User: The target is RNA 2',3'-cyclic phosphodiesterase from Candidatus Methanofastidiosa.

Target sequence: MGEDACGEEEMRSFISMDITSKELLDKIKSFQTNLKNSACPMKVVERENLHLTLKFLGEIGESSYKRIVESLSPSLSEFSSFEVNLKGTGFFPSISDLRVIWIGMGAPEIVYIQKDIDETLKTMGFKEDRKFVPHLTVSRVKSSLNKKSLLNVLDEYKDYEFGSQQITSINFKKSTLTPQGPIYETLKEFKLKSV

Starting minibinder: MSEERREAYRELAEAFRYLERSYPGMSPEQRRALRELARRLEAGGSEEEILRLFFRVYDLLEDEMDYFESRLFEAFAYIAEQ

Modelled complex:
Amino acid sequence: MGEDACGEEEMRSFISMDITSKELLDKIKSFQTNLKNSACPMKVVERENLHLTLKFLGEIGESSYKRIVESLSPSLSEFSSFEVNLKGTGFFPSISDLRVIWIGMGAPEIVYIQKDIDETLKTMGFKEDRKFVPHLTVSRVKSSLNKKSLLNVLDEYKDYEFGSQQITSINFKKSTLTPQGPIYETLKEFKLKSV
Amino acid sequence: MSEERREAYRELAEAFRYLERSYPGMSPEQRRALRELARRLEAGGSEEEILRLFFRVYDLLEDEMDYFESRLFEAFAYIAEQ
Repeated sequence: MGEDACGEEEMRSFISMDITSKELLDKIKSFQTNLKNSACPMKVVERENLHLTLKFLGEIGESSYKRIVESLSPSLSEFSSFEVNLKGTGFFPSISDLRVIWIGMGAPEIVYIQKDIDETLKTMGFKEDRKFVPHLTVSRVKSSLNKKSLLNVLDEYKDYEFGSQQITSINFKKSTLTPQGPIYETLKEFKLKSV
Repeated sequence: MSEERREAYRELAEAFRYLERSYPGMSPEQRRALRELARRLEAGGSEEEILRLFFRVYDLLEDEMDYFESRLFEAFAYIAEQ
């Protein structure tokens, strides 16, 4: 658990890996359009919000933010940039209770980086993530109306290759809720080593 | 129920109690739902009851779930997997 800054605004925070490749974003958008064409009520994740969460931080203050940045910068800078592959689709929690639709993310570096963040922040009181599963959420289902049509779309994309992206940075994010959904702001970009 | 399932329930309950502590700005309704879910997991309630409580939490925290999701996704997948 992070420590609050006295007298300062608390920030709803997480550490992420963001999807920024135009080609990938266009293919993800096409998938989201097909999901919406099922007429199953859902809210798709906005293009600018597509990400993998590496570490949930909760509400933290400015002093905790600064300590986290100081602790992570040295170790994250030692990881090289890498390629992540986006392939296949899934859902959570179950076929009878569809709530989240996601795309699979593959690269061993994701697990290594997540473990480094997790171990570093454990020394600062953040709870360890015991079973990290990389995934990219693209839609949140609102009801079971037209669920069979939705399942047909998911089956069509089950093994689809969306493509790859070079990951060059890990981001510290602030989340602000609005009536239109969350707005994410990058407070710190942790750049990885270039090849 | 099996010892493996009971242990998984305890891990999930701990995750939800941690979520409550990590988000002190939540509403009383959200907090009560999280606490009830955690308590039922600790007591070893039926899968049906636990899933119902989980979805109540999910619906109350819908806009926050995408920033909490990675932690809860991993913990819940082992219980709700079909």

All structures and binding effects here are predicted by computation rather than measured in a laboratory.

The first step is E64H, in a binder loop. What happens?

Advisor: Predicted affinity decreases, so the starting design remains the current lead. Binder E64 forms a salt bridge with target R12, which a mostly neutral histidine is unlikely to preserve. The mutant cannot be placed reliably, so that explanation is an inference.

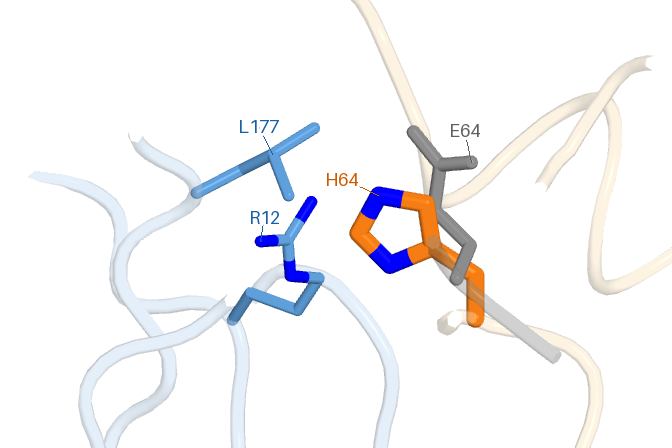
E64H near target R12 and L177, with the old side chain gray, the new one orange and target residues blue. Throughout, dashed lines are the polar contacts of just the one model drawn; the discussion ignores those that don't recur across predictions.

User: What about R71Q, in helix 4?

Advisor: It brings a large predicted gain and becomes the current lead. Binder R71 touches target K127, hydrogen-bonds to the E128 backbone and pairs with D129, whereas glutamine rests against target F56. Binder E74 also gains a salt bridge to target K127. Removing a positive charge beside that lysine may outweigh the lost bonds.

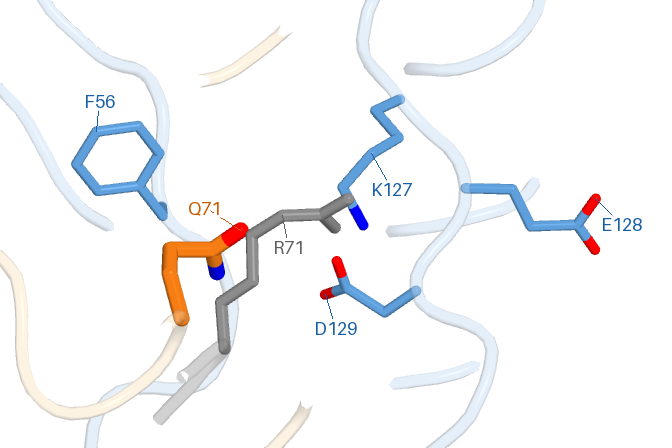
R71Q with target F56, K127, E128 and D129.

User: And F55Y+D59E+D66S+Y67Q, across helices 3 and 4?

Advisor: The set is predicted to be very damaging and is dropped. Binder Q67 keeps target F56 but loses the tyrosine's contacts with target R12 and G58. Binder Y55 loses target R99, and S66 leaves target P182, while binder E59 preserves the salt bridge to target R99. The binder also shifts, and no single mutation can be blamed.

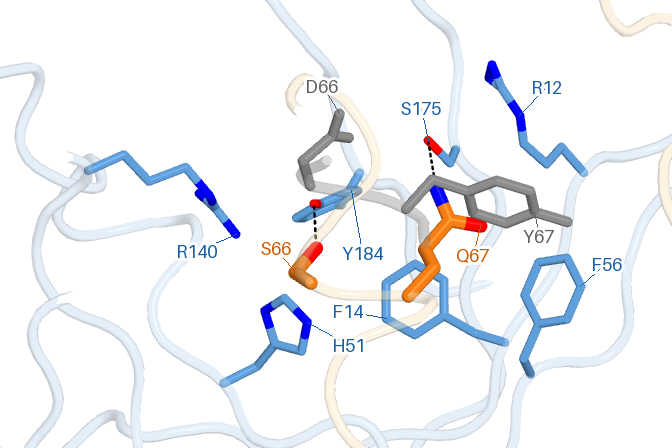
Y67Q+D66S with target R12, F14, H51, F56, R140, S175 and Y184.

User: How does Y58R+D63G+Y67H+F73L fare?

Advisor: Predicted affinity decreases sharply, and the current lead stands. There is no dependable model of this complex. In the lead, binder Y58 lies against target F92 and R99, so an arginine there might be repelled by R99. The aromatic contacts of binder Y67 and F73 are also at stake, and the effects cannot be separated.

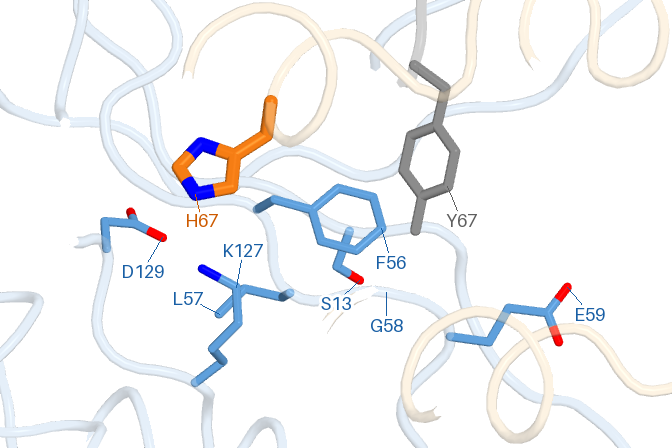
Y67H, overlaid on the earlier pose, with target S13, F56, L57, G58, E59, K127 and D129.

User: What does Y67W do alone?

Advisor: It is predicted to be tolerated, with no clear gain, so tyrosine stays. Tryptophan still covers target R12, F56 and G58, adds target E59, and hydrogen-bonds to the target backbone at S13 instead of G58. This surface seems to accept either large ring.

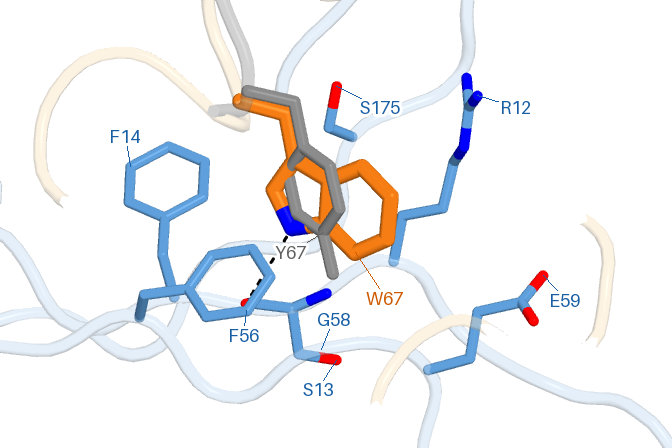
Y67W with target R12, S13, F14, F56, G58, E59 and S175.

User: The next step is M65Q+S70H+F73L+E74Q, all in helix 4. What is the result?

Advisor: Predicted affinity increases, and all four mutations enter the current lead. Binder E74 sits near the like charge of target D129, whereas Q74 hydrogen-bonds to it, plausibly relieving repulsion, though the salt bridge to target K127 goes. Binder H70 trades target T53 for the rings of F56 and F132. Binder L73 fits against target F92, V133 and H135, and Q65 keeps target R140. The credit belongs to the set.

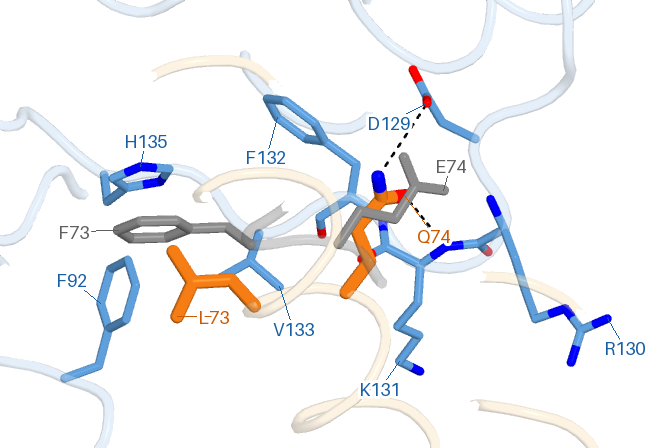
E74Q+F73L with target F92, D129, R130, K131, F132, V133 and H135.

User: What about E69D, in the same helix?

Advisor: This is a large predicted loss, so glutamate stays. Binder E69 lies against target F92 and V100 while pairing with target R140. Aspartate keeps that salt bridge and hydrogen-bonds to target H135 and T137, but loses the nonpolar contacts. Length appears to matter even when charge is preserved.

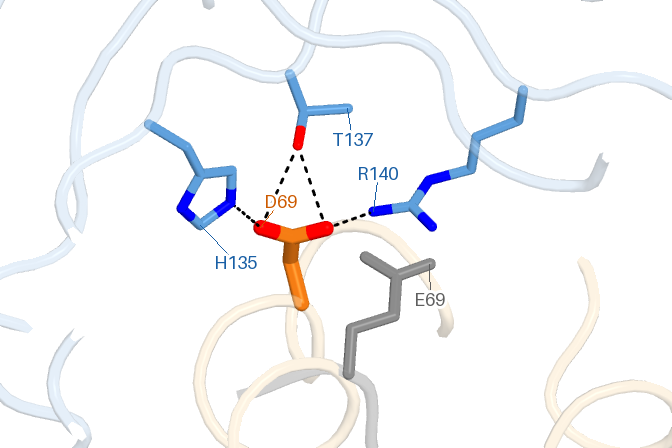
E69D with target H135, T137 and R140, the old binder overlaid on the new pose.

User: And D66H, a turn earlier?

Advisor: It is predicted to be strongly damaging and is not kept. Binder D66 hydrogen-bonds to target T53 and touches target F56, while histidine lies against target P182 and Y184 instead. The small acid may help seat helix 4 in a way the ring cannot.

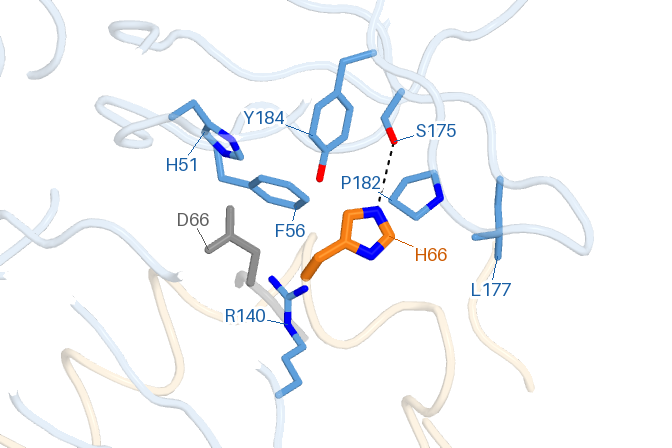
D66H with target H51, F56, R140, S175, L177, P182 and Y184.

User: What happens with E7W, in helix 1?

Advisor: Predicted affinity is essentially unchanged, and E7 stays. The glutamate only grazes target R130, and tryptophan makes fuller contact with it, but this peripheral contact apparently adds little.

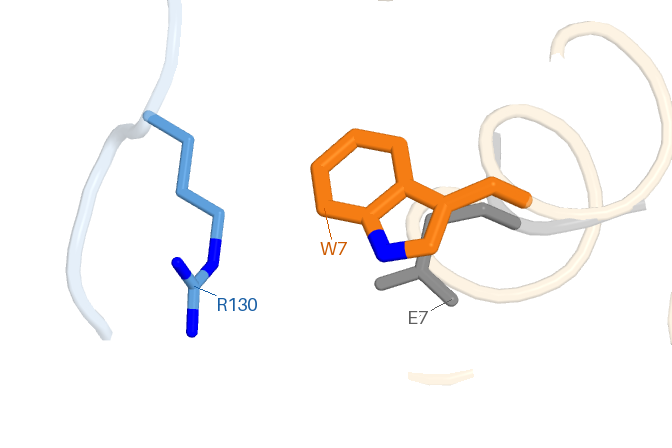
E7W with target R130.

User: How about Y18F+Y23G+F55H+L73G?

Advisor: A large predicted loss rules the set out. Binder Y18 in helix 1 contacts target M1, F126 and K127, loop residue Y23 covers target R12, G58 and E59, and L73 sits by target F92. None of their replacements holds a stable contact, and the binder moves, although its H55 adds a hydrogen bond to target D97. The glycines remove packing surface, and G73 may also loosen helix 4.

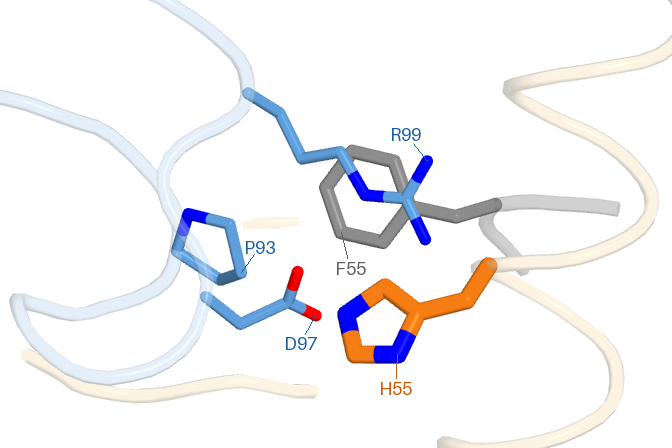
F55H with target P93, D97 and R99.

User: And Y58D+L72F+L73V+E81D?

Advisor: Predicted affinity decreases greatly, so none is kept. Binder F72 loses the leucine's contact with target F92, V73 no longer reaches target V133, and D58 makes no lasting contact. Binder D81 still pairs with target K131. Thinner hydrophobic packing is a plausible cause, though no mutation is isolated.

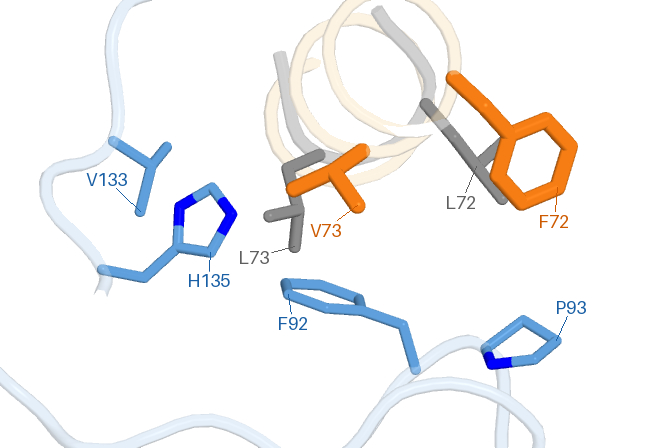
L73V+L72F with target F92, P93, V133 and H135.

User: What if L73F restores the original residue?

Advisor: The reversal is predicted to be neutral, and leucine stays. Phenylalanine keeps target F92, V133 and H135 and adds target W102. Either side chain seems to fill this site, suggesting that F73L alone does not account for the earlier combined gain.

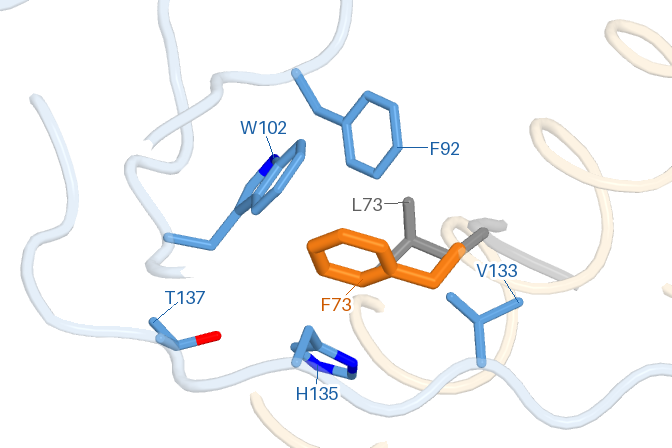
L73F with target F92, W102, V133, H135 and T137.

User: What does E64D+E69P+L73Q+Y78Q do?

Advisor: The combination is predicted to be severely damaging and is discarded. No reliable placement emerges, so the new contacts are unknown. Proline removes binder E69's charge pairing with target R140 and may distort helix 4, while Q73 brings a polar group to a largely hydrophobic site. Any of the mutations could contribute.

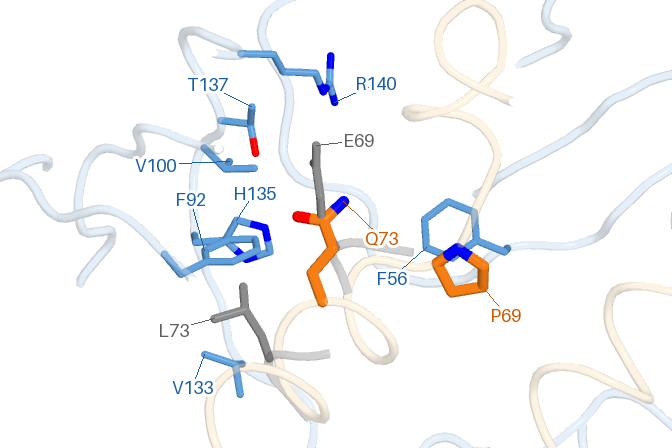
L73Q+E69P, overlaid on the earlier pose, with target F56, F92, V100, V133, H135, T137 and R140.

User: What about Y58F, in helix 3?

Advisor: It gives a predicted loss, so tyrosine remains. Binder Y58 only brushes target R99, V100 and R140, and phenylalanine settles against R140, so the local contacts do not explain the result. Farther away, binder helix 1 loses contacts with target K127 and E59, which may contribute.

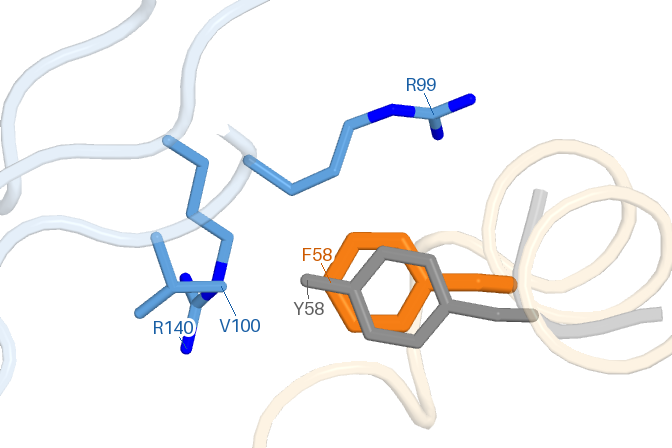
Y58F with target R99, V100 and R140.

User: And G25S, in the loop after helix 1?

Advisor: This mutation is predicted to be advantageous and joins the current lead. Glycine scarcely reaches target E59, whereas serine hydrogen-bonds to it through both backbone and side chain. A small hydroxyl suits that carboxylate and may steady the loop. Elsewhere, binder H70 gains target T53, while Q74 loses some contact with target D129 and F132.

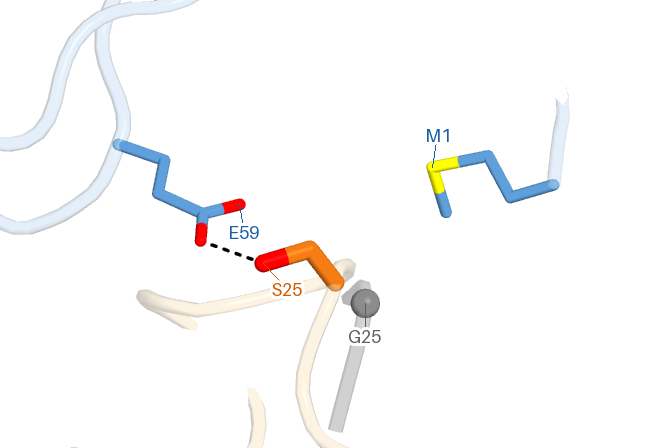
G25S with target M1 and E59.

User: How does E11N, in helix 1, compare?

Advisor: It is predicted to be tolerated without benefit, so E11 stays. Salt bridges to target K127 and R130 become hydrogen bonds to the same residues, suggesting that a neutral polar partner is enough here.

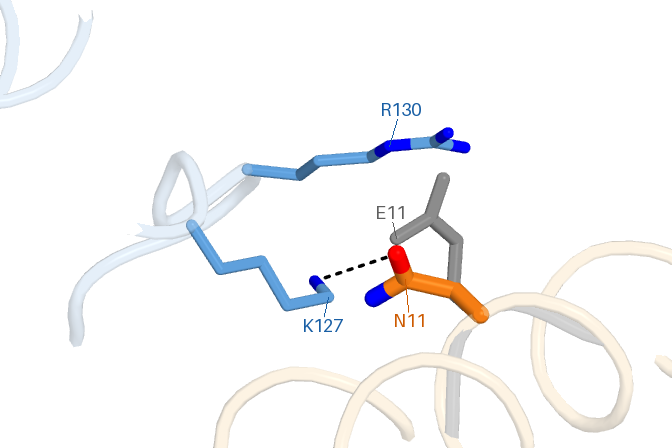
E11N with target K127 and R130.

User: Which design is best overall?

Advisor: The one carrying G25S+M65Q+S70H+R71Q+F73L+E74Q, a large predicted gain over the start, with a confidently modelled interface.

Final sequence: MSEERREAYRELAEAFRYLERSYPSMSPEQRRALRELARRLEAGGSEEEILRLFFRVYDLLEDEQDYFEHQLLQAFAYIAEQ

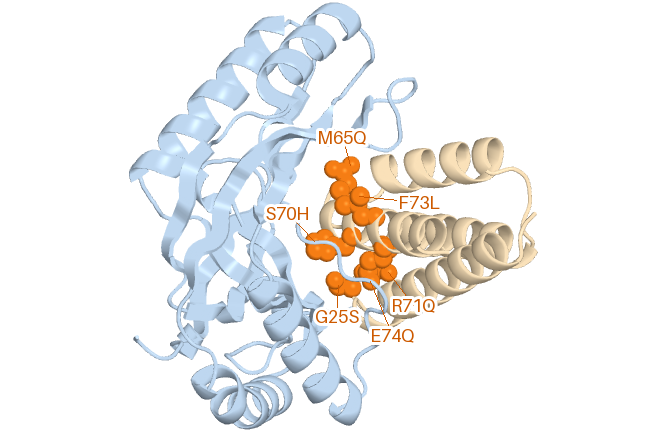
The final complex, with the target pale blue, the binder pale orange and side chains that differ from the start as orange spheres.

User: What does this target want from a binder?

Advisor: The predictions favor an interface centered on binder helix 4. They prefer aspartate at 66 for target T53 and F56, glutamate at 69 to reach target F92, V100 and R140, and leucine or phenylalanine at 73 against target F92, V133 and H135. Binder position 67 accepts tyrosine or tryptophan, and 71 strongly prefers glutamine to arginine. Binder Q65, H70 and Q74 are supported only as a group.

Around that helix, the predictions favor binder S25 beside target E59, binder E64 beside target R12, and tyrosine at binder position 58. Binder positions 7 and 11 appear more permissive.

They argue against shortening binder E69 or placing histidine at 64 or 66. Proline at 69 and small or polar residues at 73 also look unfavorable, though that evidence comes only from combined mutations.